# Edit by edit: a minibinder against a bacterial phosphohydrolase

The target is a metal dependent phosphohydrolase from Bacteria.

Target sequence: MLSSRFTEALIYATELHANQIRKGSGVPYIAHLLGVASIALEYGANEDEAIAALLHDAIEDQGGDATRQEIRRRFGDAVTAIVDGCTDSDATPKPPWRSRKEAYIAHIPTATRSVRLVSAADKLYNARSIVNDYRQIGDLIWERFKGGKEGSLWYYRSLVEAFRKPESTPLVEELDRVVLELEELTNN

Starting binder, the first parent: SKELIRAFEEAMQKLQEQADNTDDPERAKKLLDMIDELSQVEKPYLKNGDFLFFSTFADWKRDR

This is the structural model for those sequences.
Amino acid sequence: MLSSRFTEALIYATELHANQIRKGSGVPYIAHLLGVASIALEYGANEDEAIAALLHDAIEDQGGDATRQEIRRRFGDAVTAIVDGCTDSDATPKPPWRSRKEAYIAHIPTATRSVRLVSAADKLYNARSIVNDYRQIGDLIWERFKGGKEGSLWYYRSLVEAFRKPESTPLVEELDRVVLELEELTNN
Amino acid sequence: SKELIRAFEEAMQKLQEQADNTDDPERAKKLLDMIDELSQVEKPYLKNGDFLFFSTFADWKRDR
Repeated sequence: MLSSRFTEALIYATELHANQIRKGSGVPYIAHLLGVASIALEYGANEDEAIAALLHDAIEDQGGDATRQEIRRRFGDAVTAIVDGCTDSDATPKPPWRSRKEAYIAHIPTATRSVRLVSAADKLYNARSIVNDYRQIGDLIWERFKGGKEGSLWYYRSLVEAFRKPESTPLVEELDRVVLELEELTNN
Repeated sequence: SKELIRAFEEAMQKLQEQADNTDDPERAKKLLDMIDELSQVEKPYLKNGDFLFFSTFADWKRDR
């Protein structure tokens, strides 16, 4: 059951990411964050996990350590630890795309259950978005991804395998179904 | 879910109260813009049951 803590996290995330939606007719970034929180809740997230889903990109995208300290002040250590575990890379300079994804994949089997839940919810949202957009514009979607078609398919298949290693869950099996759909659509 | 709809409505209500109570026109506008953004996201959710959008120019992060 969600309390006013979740409402405060929604307000904070909306404010924090506002600048990511003012470039013309783009989709508001808060929609992605809410989509991830919605999936996480569907698959049994507690309030800390749902808040972390709203904030999972905040450290990476919006201010690094200052934002981490604000999350800790507002929502506590448990939420902060989950958000940290969801962060793809905070290295400066960032490693190349393929290296970052390989490191992230390798981290998954040893991440906490909460981190895996929020991370898998994020990837399910993204996989569903790719399938939805592919059905409308086909291969043009790959212009949006540094890894292109081949890299993206490798990445999502690798994610399913990594999430499945410590535990096969209904969420991970749903991710597999969506990734299979994408593989079918793009290979025939 | 009903919990997400309640959170949307509670958030917009709190933002509206803040906007009504501030003397700063720039802060009031920012708060009202946040309400509008949340409303844009809630409408498709109430209609379709998800937060998926087709995007031709989204600032989607390709590094995900």

Nobody has measured binding here: every structure and every effect described below is computed by a structure prediction model.

## E10Q, A11P and F54Y

The first mutant combines E10Q and A11P, both in the binder's helix 1, with F54Y in the loop before helix 3. Predicted binding affinity following these edits turns out much lower, so the parent stays as it is.

In the parent, E10 hydrogen-bonds to the target's T7 and lies against it. Q10 keeps the bond but loses the wider contact. A11 sits against the target's L10 and I11, and P11 still reaches both, adding T7. F54 rests on the target's D133, Q136 and I137, whereas Y54 touches N132 instead. The likeliest culprit is A11P, since proline fits poorly inside a helix, but the three edits are not separated.

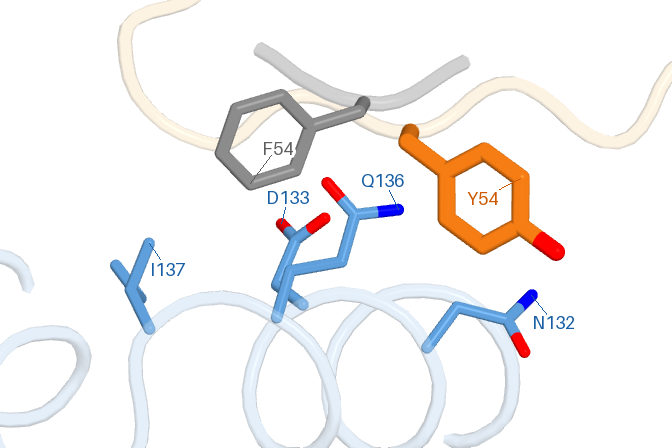
Close-up of F54Y, with the old side chain in gray, the new one in orange and the target's N132, D133, Q136 and I137 in blue. In every panel, a dashed line is a polar contact in that particular model; the description keeps to bonds found in a majority of the models.

## A7S, M34A and F54W

This mutant carries A7S in helix 1, M34A in helix 2 and F54W in the loop. Binding is evaluated for the three edits together, which are predicted to hurt it. The parent is kept.

S7 holds the same contact as A7, against the target's F6. M34 covers the target's T14 and E15, while A34 hardly reaches them. W54 leaves D133, Q136 and I137 for the target's V27, P28 and A31. The binder's K30 also loses its salt bridge with the target's E15, although R27 gains one there. A plausible reason for the loss is M34A, because alanine is too short to replace methionine's cover.

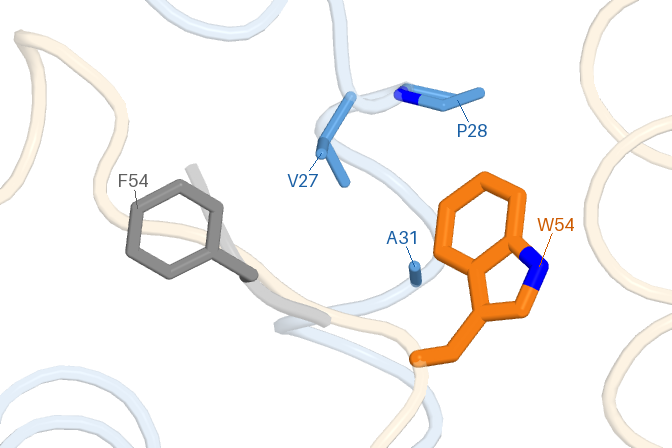
Close-up of F54W, with the old binder laid onto the new pose and the target's V27, P28 and A31 drawn.

## L4M and V41G

L4M lies in helix 1 and V41G in helix 2. Predicted binding by the L4M, V41G variant trails that of the parent, which therefore remains in place.

M4 keeps all of L4's contacts, the target's F6, S38 and L41, and adds L34. At position 41, valine rests against the target's P28 and A31, and glycine leaves only faint contact there. The binder also shifts on the target, and F51 and F8 both lose their hold on L34. The loss probably owes more to V41G, since glycine has no side chain with which to fill a greasy contact.

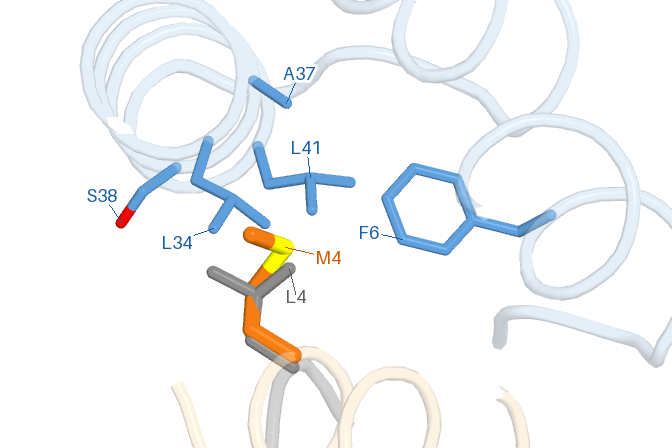
Close-up of L4M, with the target's F6, L34, A37, S38 and L41 drawn.

## L4I and A28K

Here L4I changes helix 1 and A28K changes helix 2. It is binding to the target that is assessed for the double mutant, and the variant is predicted to bind more strongly than the parent. Both edits are carried forward, and this mutant becomes the new parent.

The contacts do not explain the gain. L4 touches the target's F6, S38 and L41, while I4 holds only L41. Neither A28 nor K28 has a steady partner on the target. Elsewhere, the binder's W60 picks up the target's Y29. Nothing here shows which edit helps.

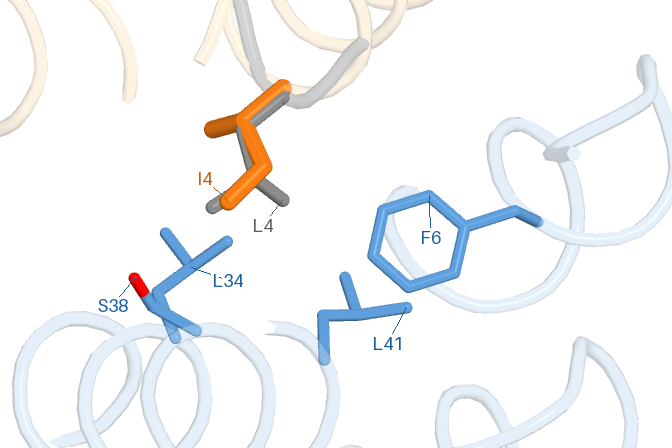
Close-up of L4I, with the target's F6, L34, S38 and L41 drawn.

## F8E, K14M and D63W

F8E and K14M fall in helix 1, and D63W in the loop after helix 3. Predicted affinity following the three edits turns out much lower, and the parent stands.

F8 lies against the target's L34, and E8 stays in the same place. K14 rests on the target's I11, while M14 moves to L2 and S3. D63 forms a salt bridge with the target's K101, which W63 cannot do, and W63 finds no steady contact of its own. The whole binder shifts too. One likely cost is F8E, which sets a charged side chain against a greasy leucine; the lost salt bridge may add to it.

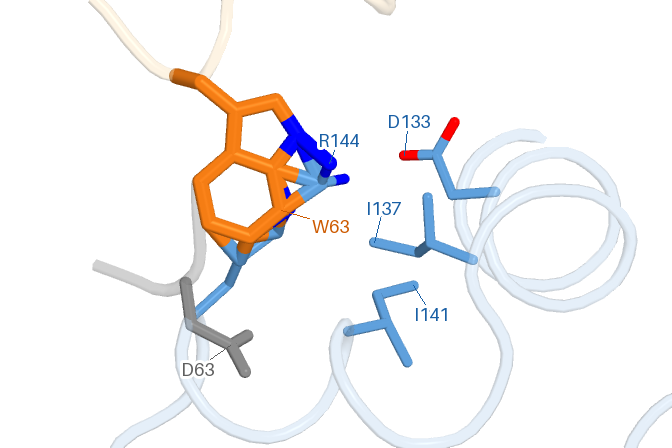
Close-up of D63W, with the old binder laid onto the new pose and the target's D133, I137, I141 and R144 drawn.

## L38G and K61H

L38G sits in helix 2 and K61H in the loop after helix 3. Binding is evaluated for the pair, which is predicted to hurt it badly. The parent is unchanged.

L38 is wedged against the target's L10 and T14, and G38 touches nothing steadily. K61 has no firm contact to lose, and H61 only grazes the target's K94. Other contacts thin out as well: the binder's E37 leaves I30, L52 leaves S129 and F53 leaves V27. The drop most likely comes from L38G, which strips a large hydrophobic side chain out of the interface.

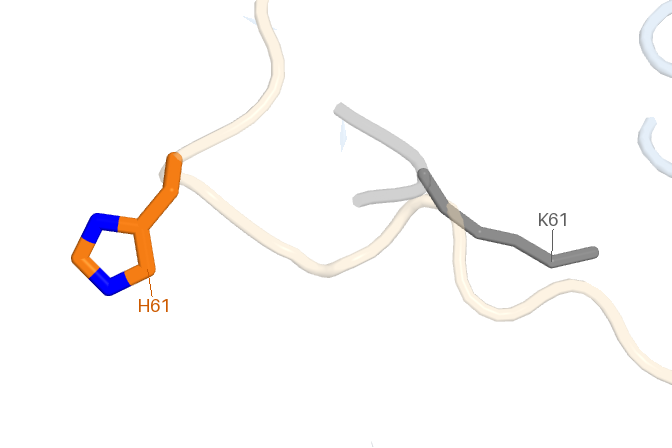
Close-up of K61H, with the old binder laid onto the new pose; no target residue is near enough to be drawn.

## A7S, F57D and R64N

A7S returns in helix 1, now with F57D in helix 3 and R64N near the end of the chain. Predicted binding by this variant trails that of the parent, so none of the edits is kept.

S7 again holds the target's F6. F57 only brushes the target's R144, whereas D57 forms a salt bridge with it, hydrogen-bonds to the backbone of S25 and also touches G24. R64 and N64 both make only glancing contacts. The new polar bonds at position 57 thus do not bring a predicted gain. The contacts leave the loss largely unexplained, though a polar serine against the target's F6 may be a poorer match than alanine.

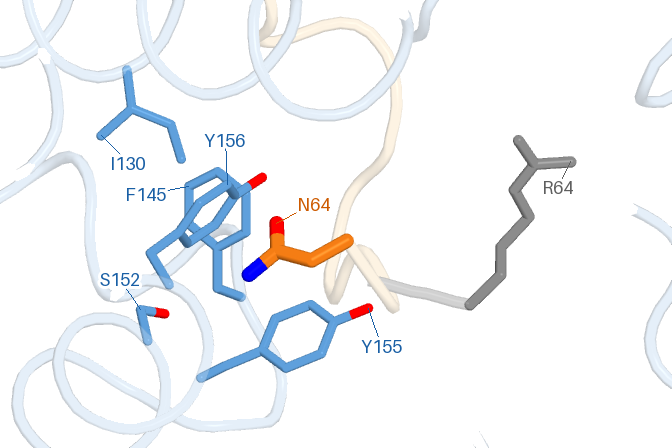
Close-up of R64N, with the old binder laid onto the new pose and the target's I130, F145, S152, Y155 and Y156 drawn.

## E3V, E37F and F53E

This mutant joins E3V in helix 1, E37F in helix 2 and F53E in the loop. It is binding to the target that is assessed for the variant, which is predicted to bind less strongly than the parent. The parent is retained.

E3 touches the target's M1 and L2 and hydrogen-bonds to the backbone of L2; V3 keeps only L2. F37 stays against P28 and I30, trades I21 for T14 and V27, and so loses little contact. F53 rests on the target's V27 and A31, but E53 holds neither, and the binder shifts. The acidic side chain at 53 is a reasonable suspect, being ill suited to that greasy pair.

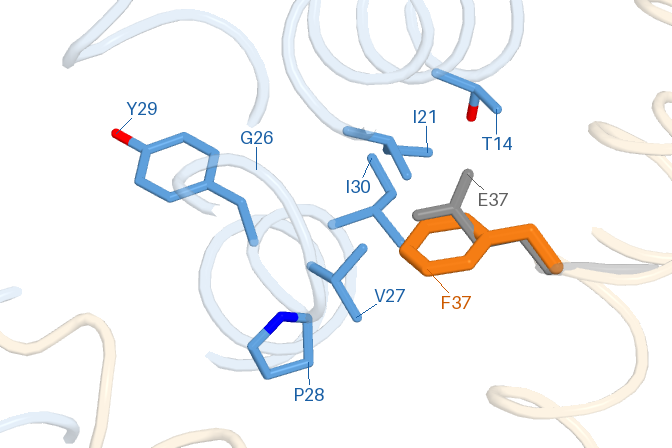
Close-up of E37F, with the target's T14, I21, G26, V27, P28, Y29 and I30 drawn.

## E3A and S55K

E3A is in helix 1 and S55K in the loop just before helix 3. Predicted binding affinity following the two edits turns out about unchanged, and the parent is kept.

A3 loses the hydrogen bond to L2's backbone and the contact with M1, though it still touches L2. S55 bonds through its backbone to the target's D133 and R144, and through its side chain to D133. K55 has none of these bonds, only light contact with V27 and D133. On paper that is a sizeable loss, and the contacts do not say why the prediction hardly moves.

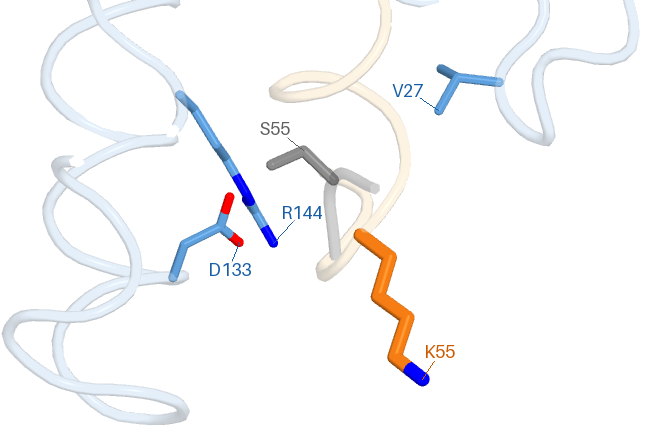
Close-up of S55K, with the target's V27, D133 and R144 drawn.

## E3F, I4L and L52R

E3F and I4L are neighbors in helix 1, and L52R is in the loop. Binding is evaluated for the trio, which is predicted to hurt it. The parent, with I4, stays.

F3 still covers the target's M1 and L2 but gives up the hydrogen bond. L4 regains F6 and S38 alongside L41, so more contact at this position does not rescue the mutant. L52 lies against the target's Y125, R128 and S129, while R52 only skims Y125. A likely reason is charge: an arginine here faces the target's own R128.

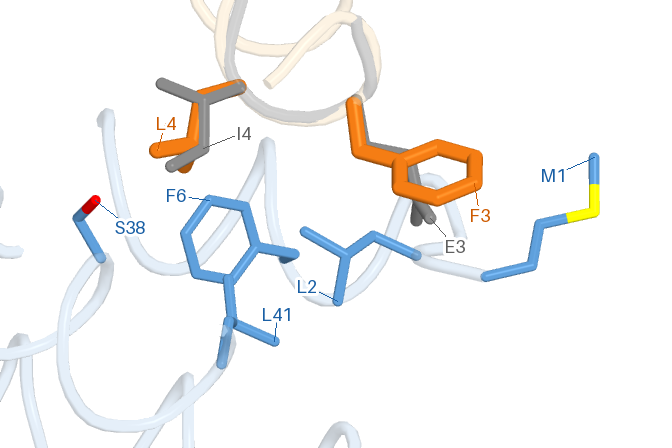
Close-up of I4L and E3F, with the target's M1, L2, F6, S38 and L41 drawn.

## F8I, L15F and P44H

F8I and L15F both lie in helix 1, and P44H is at the end of helix 2. Predicted binding by the triple mutant surpasses that of the parent. All three edits are carried forward, making a new parent.

I8 keeps the target's L34 and adds L10. L15 touches only I11, whereas F15 spreads over I11, T14 and E15. Position 44 has no steady contact before or after. The gain comes despite losses, including K30's salt bridge with the target's E15. The larger aromatic ring at 15 probably contributes by covering more of the target, but the edits are not tested apart.

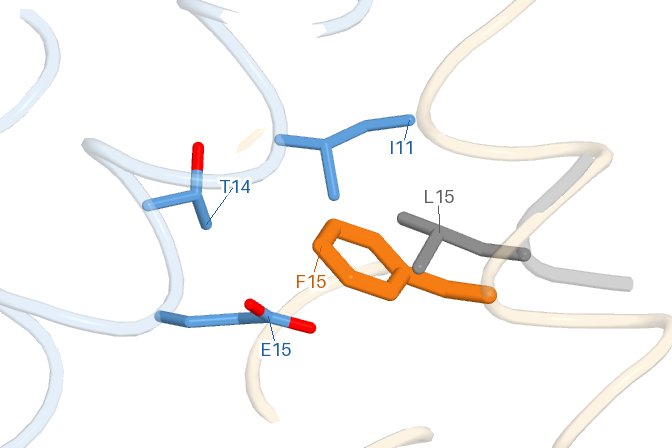
Close-up of L15F, with the target's I11, T14 and E15 drawn.

## F57Y and W60Y

Both edits fall in helix 3. It is binding to the target that is assessed for this mutant, and the variant is predicted to bind about as strongly as the parent, which is kept.

F57 merely brushes the target's F145, and Y57 has no steady contact. W60 lies against the target's Y29, and Y60 loses it. Since the prediction barely responds, neither aromatic side chain seems to carry much of the binding.

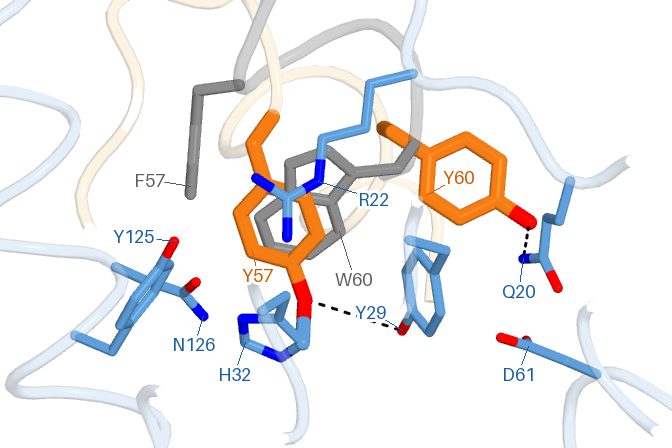
Close-up of W60Y and F57Y, with the target's Q20, R22, Y29, H32, D61, Y125 and N126 drawn.

## E10N and D33E

E10N is in helix 1 and D33E in helix 2. Predicted affinity following the two edits turns out about unchanged. The parent remains.

E10 hydrogen-bonds to the target's T7, and the shorter N10 only grazes it. D33 and E33 carry the same charge and neither has a steady contact. The bond to T7 therefore looks dispensable in the model.

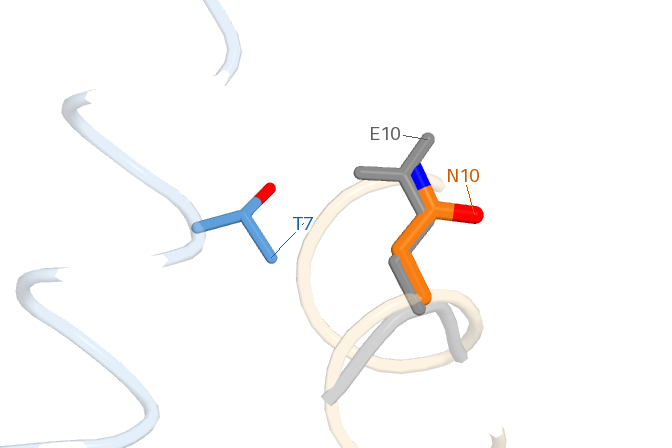
Close-up of E10N, with the target's T7 drawn.

## M34R, L52Q and F54T

M34R changes helix 2, while L52Q and F54T change the loop. Binding is evaluated for the three together, which are predicted neither to help nor to hurt it noticeably. The parent stays.

R34 keeps the target's T14 and A18 and loses E15. Q52 still touches Y125 and R128, and adds hydrogen bonds to Y125's backbone and to S129. F54 rests on Q136, and T54 has no steady contact. Perhaps the long arginine and the bonding glutamine make up for what the smaller threonine gives away.

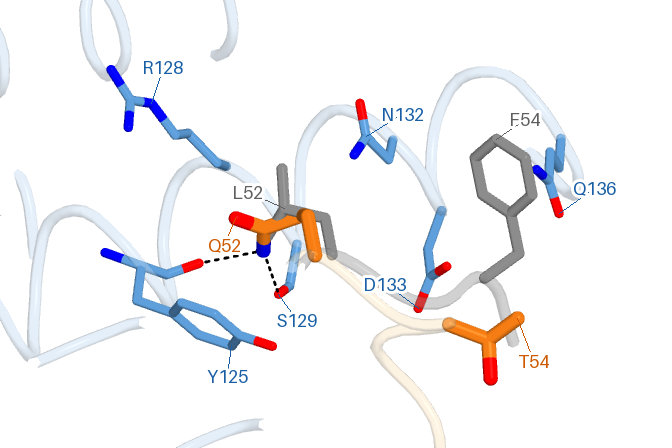
Close-up of L52Q and F54T, with the target's Y125, R128, S129, N132, D133 and Q136 drawn.

## F53R and R62A

F53R lies in the loop before helix 3 and R62A in the loop after it. Predicted binding by the F53R, R62A variant resembles that of the parent, so no edit is adopted.

R53 keeps the target's V27 but drops A31. R62 only grazes K146, and A62 touches nothing steadily. The binder shifts, and the backbone bonds from S55 to R144 and from D63 to K101 disappear. Arginine's long side chain may preserve enough contact at V27, though the contacts do not fully account for the steady prediction.

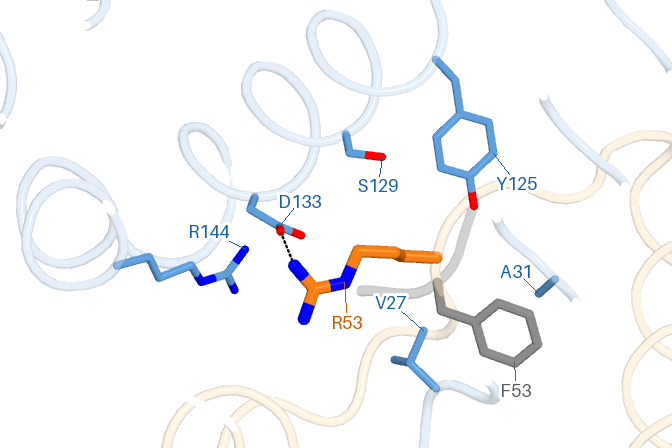
Close-up of F53R, with the target's V27, A31, Y125, S129, D133 and R144 drawn.

## E37A and L52E

E37A is in helix 2 and L52E in the loop. It is binding to the target that is assessed for the pair, and the variant is predicted to bind about as strongly as the parent. The parent is kept.

A37 still touches the target's P28, as E37 does, so the glutamate's charge seems unnecessary. E52 holds Y125 but loses R128 and S129, and the binder's V41 comes away from P28. An acidic side chain near the target's R128 is at least compatible in charge, which may soften the loss.

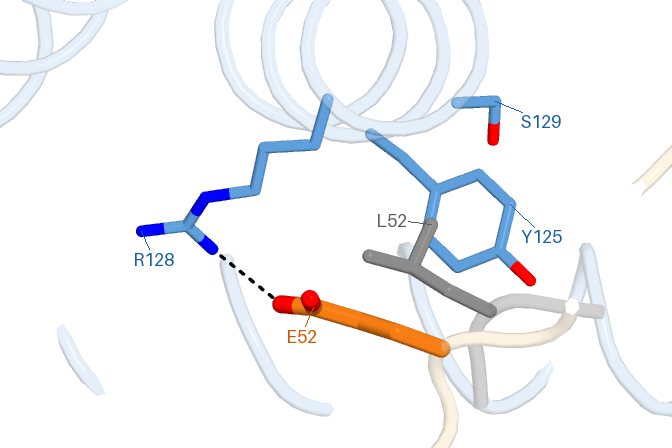
Close-up of L52E, with the target's Y125, R128 and S129 drawn.

## I8M and A11L

Both edits fall in helix 1. Predicted affinity following I8M and A11L turns out much lower, and the parent stands.

M8 keeps the target's L34 but loses L10. L11 holds L10 and I11 and adds T14. Around them, though, the binder's F15 loses I11, and M34 loses T14 and E15. Leucine is bulkier than alanine, so it probably crowds its neighbors out of place, although I8M may share the blame.

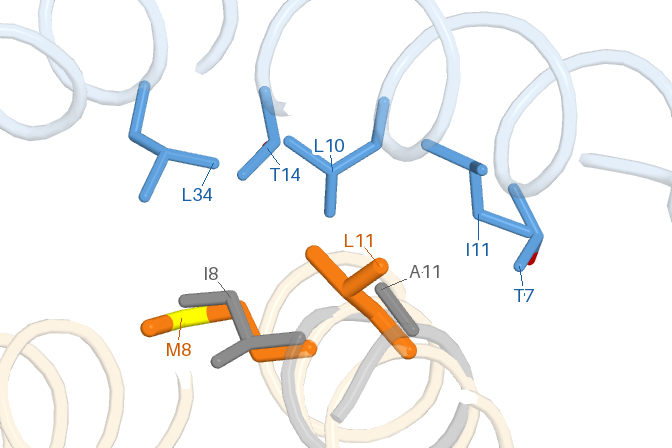
Close-up of A11L and I8M, with the target's T7, L10, I11, T14 and L34 drawn.

## The best design

The overall best is the parent that still stands, carrying L4I, A28K, F8I, L15F and P44H. It is predicted to bind far more strongly than the starting binder, and the model is confident of its interface.

Final binder sequence: SKEIIRAIEEAMQKFQEQADNTDDPERKKKLLDMIDELSQVEKHYLKNGDFLFFSTFADWKRDR

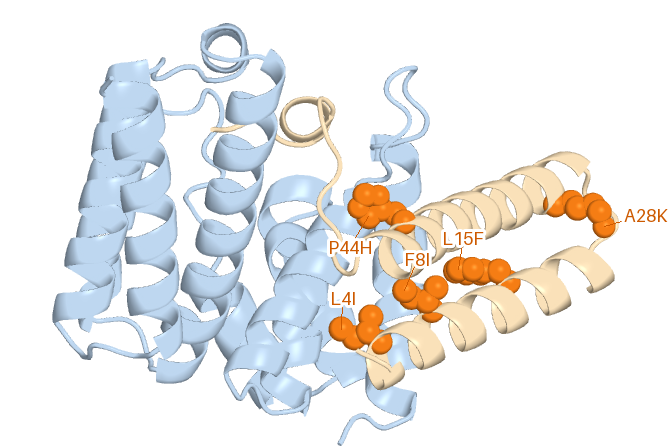
The whole final complex, with the target in pale blue, the binder in pale orange and the side chains that differ from the start as orange spheres.

## What this target wants from a binder

The predictions favor a greasy core made by two binder helices. In helix 1, position 8 suits isoleucine against the target's L10 and L34, while the mutants with glutamate or methionine there fare much worse. Position 15 favors phenylalanine over I11, T14 and E15. Position 11 seems to want a small residue: both proline and leucine appear in much weaker mutants. Alanine is also the safer choice at 7, and isoleucine at 4, though the contacts do not show why.

In helix 2, L38 and V41 appear to need their hydrophobic side chains, since glycine accompanies a loss at each. Position 34 wants length more than greasiness: arginine is tolerated, but alanine appears in a weaker mutant.

The loop is more forgiving. Position 52 accepts leucine, glutamine or glutamate, but arginine near the target's R128 looks risky. Position 53 takes phenylalanine or arginine, with glutamate doubtful. At 54 even threonine is tolerated, so a large aromatic is not essential. D63 is worth keeping for its salt bridge with the target's basic residues.

Polar bonds at 3, 10 and 55 look dispensable, as each can be lost with little predicted change. What to avoid, then, is glycine or charge in the greasy core, and bulk or proline at position 11. Because every mutant combines edits, these remain likely lessons rather than isolated effects.